Designing a minibinder against the immunity protein Imm1

The starting design is a 75-residue minibinder that lays a run of strands and their connecting loops against the target, immunity protein Imm1 from Glycomyces (possibly just one domain of it). All structures and effects on binding described here are computed, not measured.

Target sequence: MSVRAYFRPGHAETPLLAATAAELGGIIDDLLVQPYEFSMANLYIAERESEDPVVELSVGLDPERGVGSLQFLSGEGRWFSKGRTSTYDEVVYCYYGSGCAYPRDSEVTVDAVRSAVAQFLETDGERPSSVDWQEA

Starting binder sequence: MKIKIKDKILEADEIIPIPGGIIALKKIDDNKYNVIIQRQQDLDNIIYYSVNIYDTEKDVFYDSEDLKEDELKIL

Predicted starting complex, target first:
């Protein structure tokens, strides 16, 4: 199984691929060095990214504070990570320049993000159990 | 392809799908611009669209605009 990841315009034609947790770690490393306007990625199981309803894991990262937030979308619902409350008034990550709001209490560590995306791959698209979730 | 945004028509040279939206390629003079149009859902589950203009050569965004669900139409 592999994960496709999208966070830069070139990924529209050639998405990033990861078949292992190590390769997903590389994708997270790449996202961590992006400017704020590209600070969020959408992840899919490669063979199933065109399904309706889609299964989608969204990842936003803030490297300066060492945190990120997650959104999981499936046919069963929409969830955000449940973690610590941000010191910012709003938690917003940008997907292709568009601000995407997350709950102020959605922040988890970058390490928790790495574990969650690895679980997403390993479970073939289940909502990761290594973080807590809140329903949208 | 033609996209109606409020009272304006965008005619794109090429459309590239992305998850959650499209990238409409537009060449103005010798420069290429990505007009990135995305379907968004806010924290209150309200659907809206965002439109961003991205300069591929300078790697910068110029403008952004949020549209109500009825302000965008694929023609």
């Amino acid at each position: 199984m592999s994960v496709r990841a999208y966070f830069r315009p070139g990924h529209a034609e050639t998405p990033l691929l990861a078949a292992t947790a190590a390769e997903l770690g590389g994708i997270i490393d790449d996202l961590l060095v992006q400017p704020y306007e590209f600070s969020m990625a959408n992840l899919y199981i490669a063979e199933r990214e065109s399904e309706d309803p889609v299964v989608e894991l969204s990842v936003g990262l803030d490297p300066e504070r060492g945190v990120g937030s997650l959104q999981f979308l499936s046919g069963e619902g929409r969830w955000f990570s449940k973690g610590r409350t941000s010191t910012y008034d709003e938690v917003v990550y940008c997907y292709y320049g568009s601000g995407c709001a997350y709950p102020r209490d959605s922040e988890v560590t970058v390490d928790a993000v790495r574990s969650a995306v690895a679980q997403f791959l390993e479970t073939d698209g289940e909502r990761p159990s290594s973080v807590d979730w809140q329903e949208a | 392809m033609k996209i109606k945004i409020k009272d304006k028509i965008l005619e794109a040279d090429e459309i590239i799908p992305i998850p959650g939206g499209i990238i409409a390629l537009k060449k103005i003079d010798d420069n290429k611009y990505n007009v990135i149009i995305q379907r968004q859902q806010d924290l209150d589950n309200i659907i809206y669209y965002s439109v961003n203009i991205y300069d591929t050569e300078k790697d910068v965004f110029y403008d952004s605009e949020d549209l109500k669900e009825d302000e965008l139409k694929i023609l």

At the centre of the interface, binder Gln38, Ser50 and Asn52 hydrogen bond to the target segment from Tyr95 to Ser98, while Ile18, Ile36 and Phe61 gather around target Tyr96. To one side, binder Ile23 and Tyr54 meet target Pro9, and Asp59 pairs with target Arg8. Binder loops bring Pro19 against target Tyr6 and Tyr44, and Leu43 against target Phe80. Each variant is built from the parent, meaning the best design so far, and its mutations are carried forward only if it beats that parent.

What happens when the strand mutations Ile18Gly and Ile36Val are combined with Leu43Pro in a loop?

Result: The variant is expected to be a much weaker binder, and it cannot be placed reliably on the target. Both isoleucines cover target Tyr96 in the parent, and Leu43 rests on target Phe80, Ala101, Tyr102 and Pro103. Shorter side chains probably leave these nonpolar surfaces uncovered.

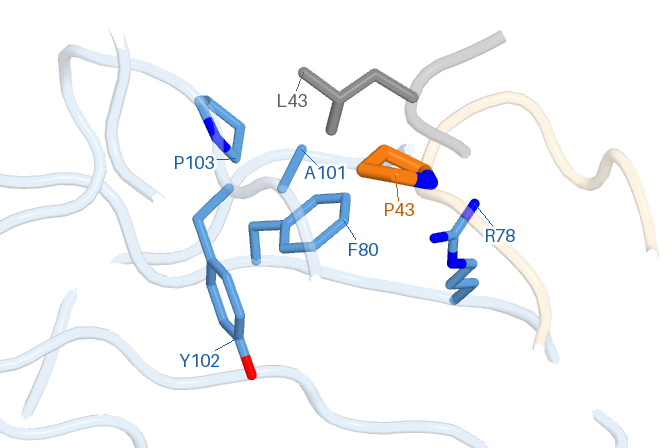
Leu43Pro laid onto the parent's pose near target Phe80 and Tyr102, with the old side chain gray, the new one orange and target residues blue. These views use one predicted model apiece and draw its polar contacts as dashes; only those that persist from model to model count as bonds in the text.

How does the binder fare with Ile23Thr, Ile36Phe and Asn52Phe, all on strands?

Result: It underperforms badly in silico, with no trustworthy pose. Phenylalanine cannot supply Asn52's hydrogen bond to target Ser98, and the added rings may crowd target Tyr96 and Gly97. Threonine also offers target Pro9 a more polar partner than Ile23 does.

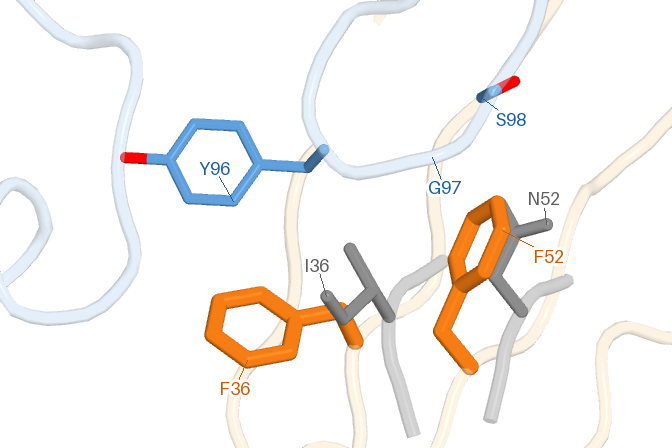
Asn52Phe and Ile36Phe beside target Tyr96, Gly97 and Ser98.

What about Ile16Lys, Ile23Val and Asn34Tyr, on successive strands?

Result: Together they are expected to reduce affinity. Lys16 forms a salt bridge with target Glu13 but gives up Ile16's contact with target Ala12. Tyr34 settles against target Pro9, which Asn34 only grazes, while the shorter Val23 loses it. Binder Tyr54 also drops its hydrogen bond to target Arg8. The gains apparently do not cover the losses.

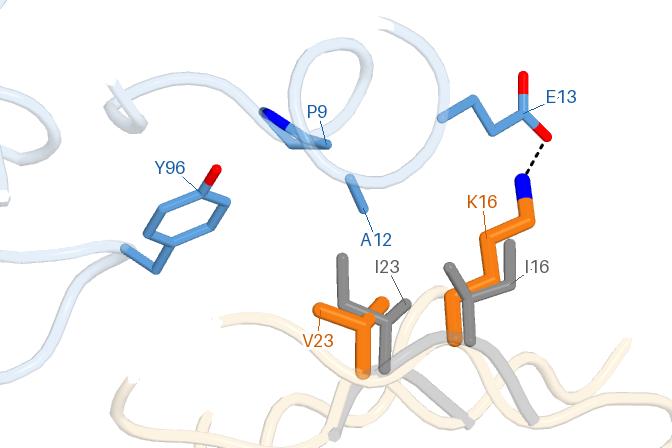
Ile16Lys and Ile23Val near target Pro9, Ala12 and Glu13.

Where do Gln40Arg, Gln41Leu, Leu43Ser and Asp59Asn take the design?

Result: The set is predicted to be strongly deleterious, and the binding mode becomes uncertain. Serine is small and polar for the target Phe80 patch that Leu43 covers, and neutral Asn59 cannot keep the salt bridge to target Arg8. Arg40 may also be unwelcome near target Arg78, which Gln41 contacts in the parent.

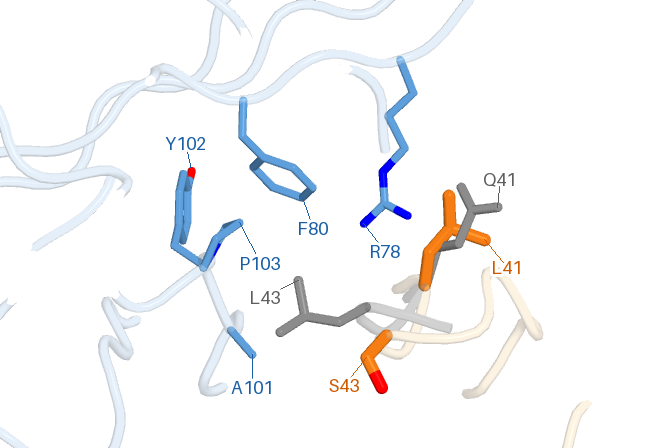
Leu43Ser and Gln41Leu laid onto the parent's pose near target Arg78, Phe80 and Tyr102.

What follows from Pro19Trp in a loop, with Asn34Tyr, Asn45Asp and Tyr54Arg on strands?

Result: A far weaker binder is expected, with no dependable placement. Compact Pro19 fits against target Tyr6 and Tyr44 while its backbone hydrogen bonds to target Tyr95, an arrangement tryptophan may disturb. Arg54 would also put a positive charge beside target Arg8 and remove a ring from target Pro9 and Phe38.

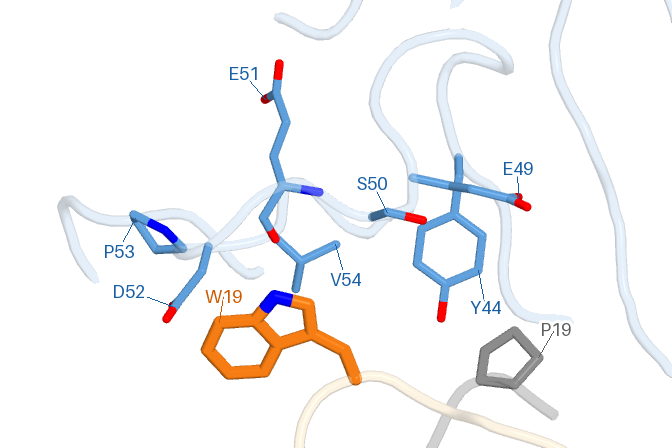
Pro19Trp laid onto the parent's pose near target Tyr44, Glu49 and Asp52.

How do Glu14Gly, Ile16Tyr and Ile18Arg on one strand combine with Phe61Val on another?

Result: The variant falls far short of the parent in silico. Gly14 removes a like charge near target Glu13, but Tyr16 only brushes the target and Arg18 leaves target Ala12 and Tyr96. Phe61 spans target Glu37, Phe38, Tyr96 and Gly97, whereas valine reaches just Phe38. The binder shifts, and the new contacts it finds seem a poor substitute.

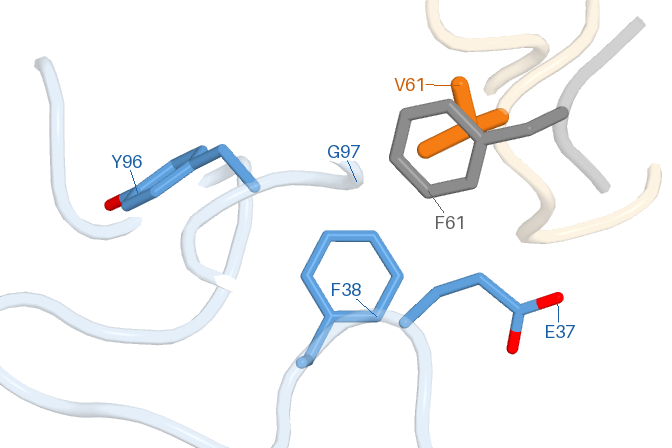
Phe61Val beside target Glu37, Phe38, Tyr96 and Gly97.

What is the effect of Pro19Glu, Asn52Thr and Phe61Ile?

Result: These mutations are expected to reduce affinity sharply. In a shifted pose, Glu19 holds target Tyr44 but loses Tyr6 and Tyr95, and Thr52 bonds to the backbone of target Tyr96 instead of Ser98. Ile61 keeps target Glu37 and Phe38 but misses Tyr96 and Gly97, suggesting that it lacks the ring's reach.

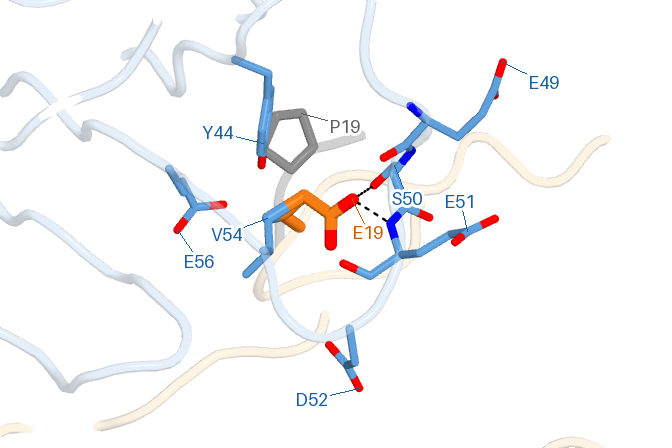
Pro19Glu near target Tyr44 and Glu49, with the parent laid onto the variant's pose.

What if the loop mutations Glu11Asp and Pro19Asp accompany Phe61Leu?

Result: The combination is predicted to be highly deleterious, and no reliable complex emerges. Binder Glu11 has no lasting contact, so the other sites are likelier causes. Asp19 puts a charge where proline meets target aromatic rings, and Leu61 replaces a broad, flat side chain with a branched one.

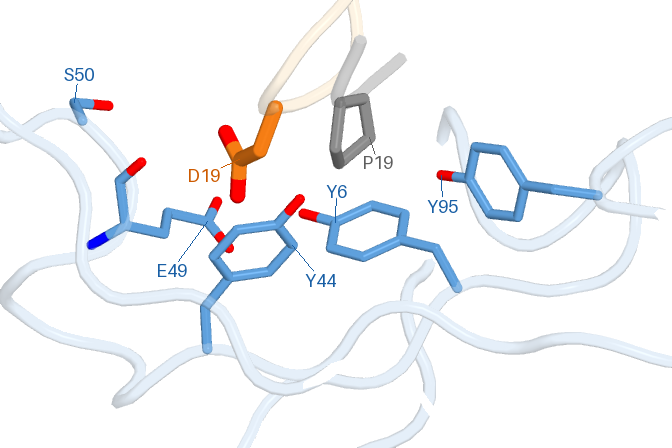
Pro19Asp laid onto the parent's pose near target Tyr6, Tyr44 and Tyr95.

How do Pro19Thr, Gln38Ser and Asp42Glu compare with the parent?

Result: They underperform by a wide margin in silico, leaving the pose in doubt. Threonine is near proline's size but lacks the ring that restrains the loop. Serine is probably too short to replace Gln38, which lies against target Tyr95 and hydrogen bonds to Ser98 and the Tyr95 and Tyr96 backbone. Asp42 bonds to target Arg78 through its backbone, which glutamate could in principle preserve.

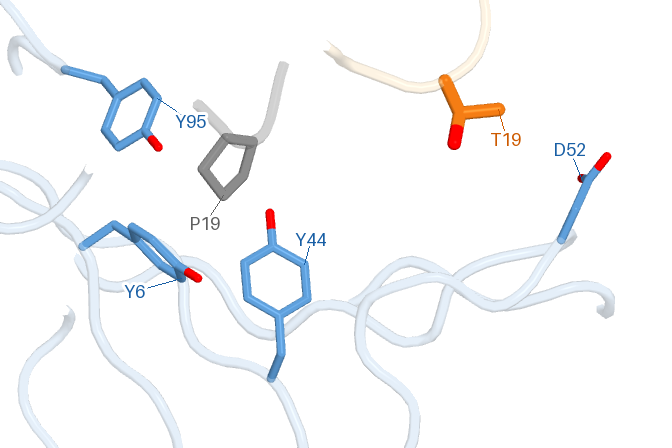
Pro19Thr laid onto the parent's pose near target Tyr6, Tyr44 and Tyr95.

What do the strand mutations Ile36Gly, Gln41Glu and Phe61Leu do together?

Result: This variant is expected to be a much weaker binder. Gly36 and Leu61 both lose target Tyr96, and Glu41 loses target Arg78 despite their opposite charges. The binder slides, bringing its Tyr54 onto target Tyr96 but pulling Ile23 off target Pro9. Stripping side chains from around Tyr96 plausibly unseats it.

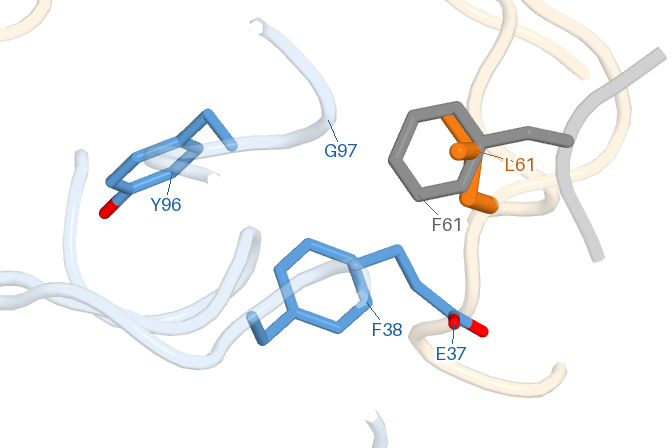
Phe61Leu beside target Glu37, Phe38, Tyr96 and Gly97.

What comes of Asn34Phe and Gln38Ile on one strand, plus Leu67Val?

Result: The variant is expected to be a much stronger binder and becomes the parent. Phe34 rests on target Pro9, which asparagine only grazes. Ile38 trades glutamine's hydrogen bonds for close packing with target Tyr95, Tyr96 and Ser98, while position 67 stays out of contact. Added nonpolar burial probably outweighs the lost bonds, including that from binder Tyr54 to target Arg8, though no mutation can be credited alone.

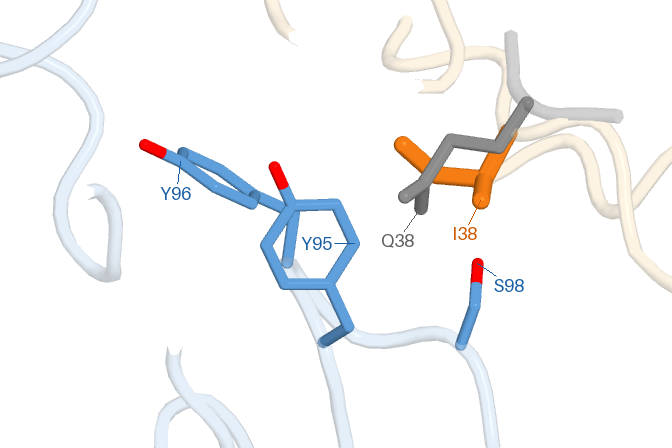
Gln38Ile beside target Tyr95, Tyr96 and Ser98.

How does this parent respond to Ile18Tyr, Ile36Phe, Gln41Glu and Ser50Thr?

Result: Affinity is expected to fall steeply. Phe36 reaches target Pro9, Glu41 forms a salt bridge with target Arg78, and Thr50 keeps the bond to target Ser98. But Tyr18 swings to target Tyr6, Tyr44 and Tyr95, while binder Pro19 loses Tyr6 and Tyr95, and Ile23 loses Pro9. The larger rings appear to displace their neighbours.

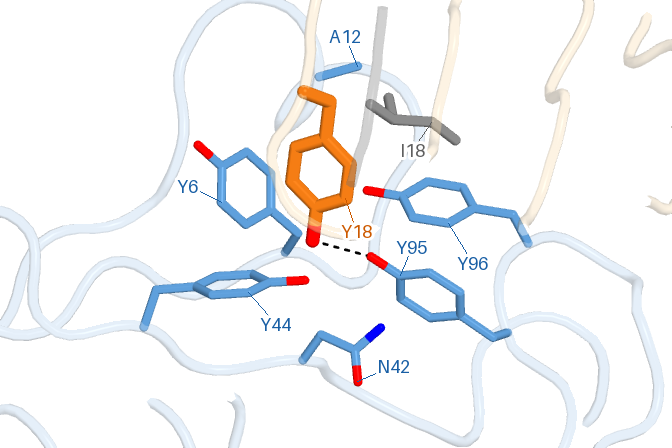
Ile18Tyr among target Tyr6, Ala12, Tyr44, Tyr95 and Tyr96.

What happens with Gln40Leu and Asp42Asn, joined by Lys73Glu near the chain's end?

Result: The variant underperforms in silico. Leucine cannot make the hydrogen bond that Gln40 now forms with the backbone of target Gly99, and binder Ser50 sits less snugly on target Ser98. Asn42 loses a faint contact with target Arg78, and position 73 has no steady contact either way.

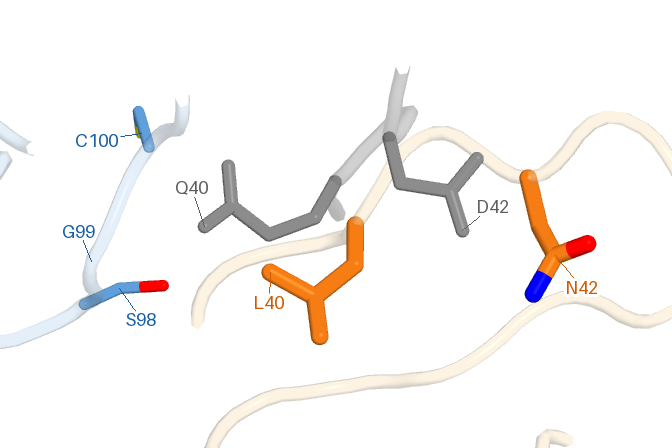
Gln40Leu and Asp42Asn with target Ser98, Gly99 and Cys100.

What about Ile23Ala, Gln41Glu, Asp42Glu and Phe61Asn?

Result: They are predicted to be severely deleterious, with no convincing pose. Alanine is probably too short to reach target Pro9, and polar Asn61 is an unlikely substitute for a ring between target Phe38 and Tyr96. Any attraction of the glutamates to target Arg78 seems insufficient.

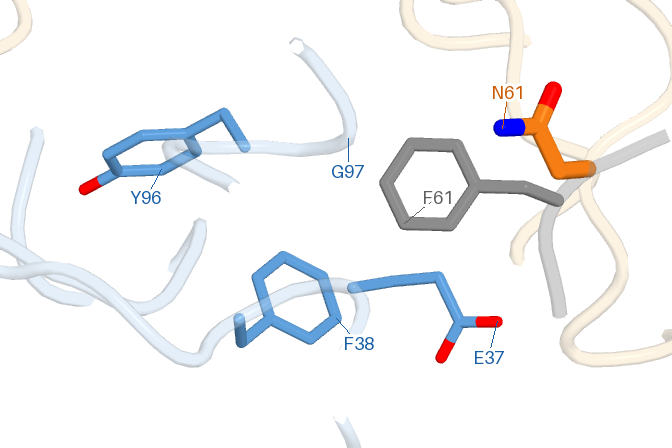
Phe61Asn laid onto the parent's pose near target Glu37, Phe38, Tyr96 and Gly97.

How do Gln40Leu and Asp42Asn fare when paired with Leu25Val instead?

Result: This set is predicted to be neutral, and the parent stays. Leu40 again forfeits the bond to target Gly99, Asn42 brushes target Arg78, and Val25 is out of contact. That bond therefore looks dispensable. The earlier decline may reflect Lys73Glu, or Leu25Val may compensate here; the contacts do not settle it.

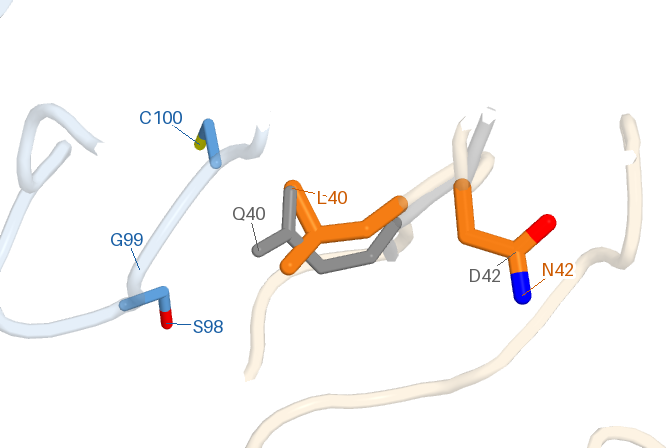
Gln40Leu and Asp42Asn near target Ser98, Gly99 and Cys100.

What is the effect of Ala12Pro, Asp44Ser and Thr56Val in binder loops, with Lys27Tyr on a strand?

Result: The variant outperforms the parent in silico and replaces it. None of these positions contacts the target steadily before or after, and binder Ile38 even loses its contact with target Tyr96. The interface does not explain the gain, which might come from the binder's own fold.

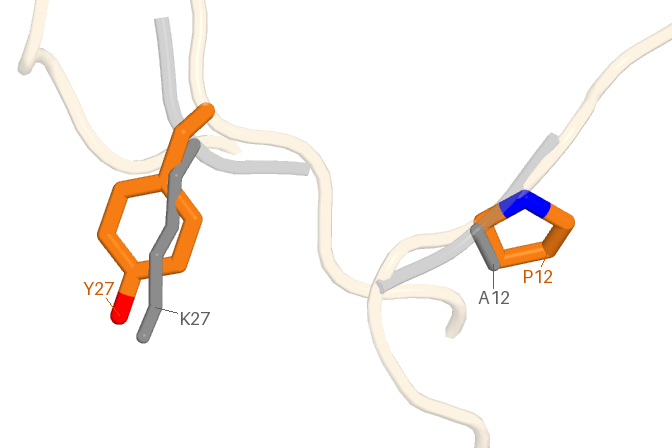
Ala12Pro and Lys27Tyr in the binder, with no target residue close enough to draw.

Where do the strand mutations Ile38Leu, Asn52Ile, Asp59Glu and Phe61Leu lead?

Result: A much weaker binder is expected. Leu38 keeps target Tyr95 but loses Ser98, Ile52 touches Ser98 without hydrogen bonding, and Leu61 misses target Gly97. Glu59 keeps the negative charge yet loses the salt bridge to target Arg8. Even chemically similar replacements seem to upset the fit here.

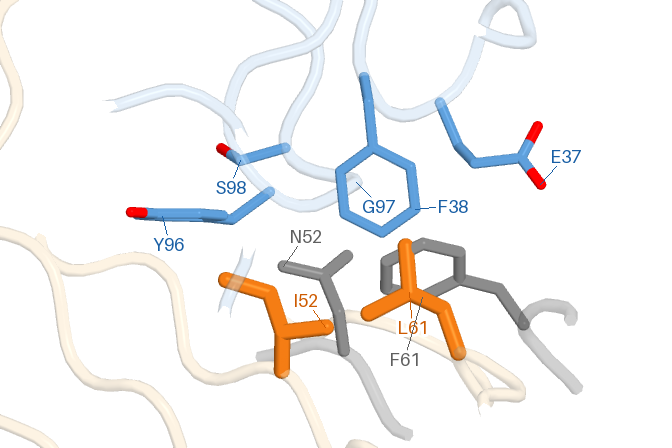
Phe61Leu and Asn52Ile near target Phe38, Tyr96, Gly97 and Ser98.

What follows from Pro19Phe, Phe34Ile and Asp59Asn?

Result: The trio is expected to reduce affinity greatly, and the binder's placement is unreliable. Phe19 is nonpolar but lacks proline's shape and backbone restraint beside target Tyr6 and Tyr44. Ile34 takes a ring away from target Pro9, and Asn59 removes the charge paired with target Arg8. Any of these could contribute.

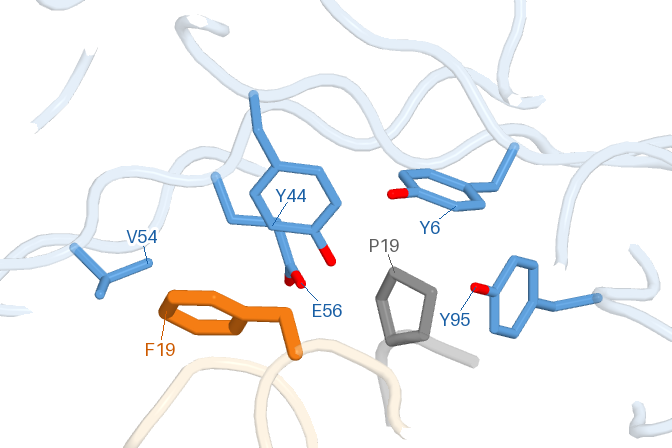
Pro19Phe laid onto the parent's pose near target Tyr6, Tyr44 and Tyr95.

How does the design fare with Ile18Leu, Gln40Arg and Leu43Lys?

Result: It underperforms heavily in silico. Leu18 keeps target Ala12 but trades Tyr96 for Tyr6. Arg40 retains the bond to target Gly99 and adds one to Ser98, while Lys43 leaves the target Phe80 patch altogether, perhaps because its charge prefers water. Binder Ile23 and Ile38 also lose target Pro9 and Tyr95, respectively.

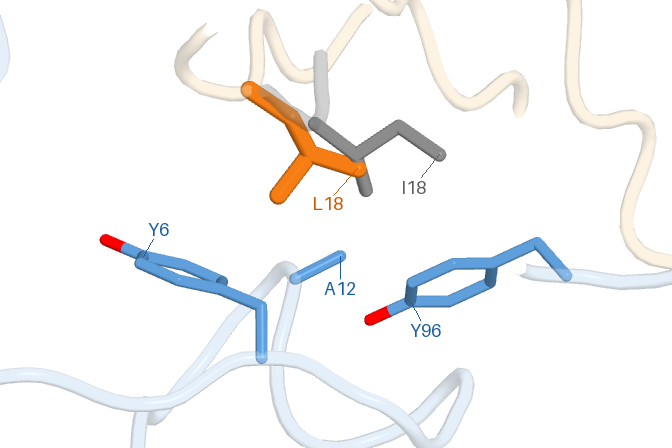
Ile18Leu beside target Tyr6, Ala12 and Tyr96.

The best design overall carries Asn34Phe, Gln38Ile and Leu67Val, followed by Ala12Pro, Lys27Tyr, Asp44Ser and Thr56Val. Its interface is modelled with confidence, and it is expected to be a much stronger binder than the starting design.

Final binder sequence: MKIKIKDKILEPDEIIPIPGGIIALKYIDDNKYFVIIIRQQDLSNIIYYSVNIYDVEKDVFYDSEDVKEDELKIL

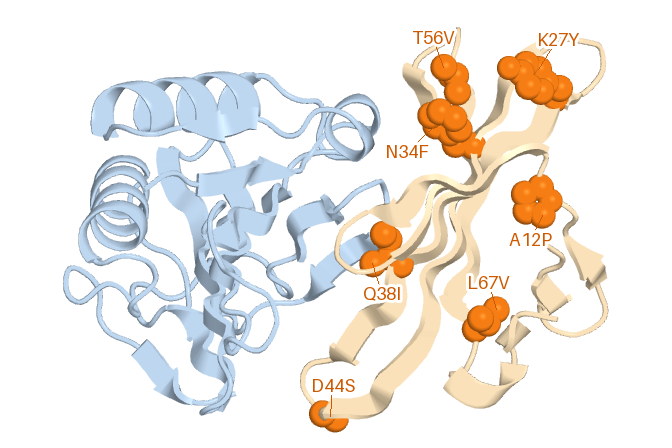
The final complex, with the target pale blue, the binder pale orange and side chains that differ from the start as orange spheres.

The predictions favor closely fitted nonpolar side chains over the target's aromatic and proline surfaces. On the binder, that means isoleucines at 18 and 36 against target Tyr96, Phe61 spanning target Phe38 and Tyr96, and Ile38 against target Tyr95. Ile23, Phe34 and Tyr54 cover target Pro9, Pro19 fits target Tyr6 and Tyr44, and Leu43 covers the target Phe80 patch. The favored polar partners are short: Ser50 and Asn52 for target Ser98, Asn45 for target Arg78, and Asp59 for target Arg8. Binder positions 40 and 42 appear more tolerant.

The predictions disfavor replacing Pro19, removing the ring at 61, shortening Ile23, resizing Ile18 or Ile36, and putting a polar side chain at 43. They also disfavor buying a salt bridge or hydrogen bond at the cost of established packing. Because mutations always come in groups here, these preferences are inferred from recurring patterns, and none is proven for a single residue.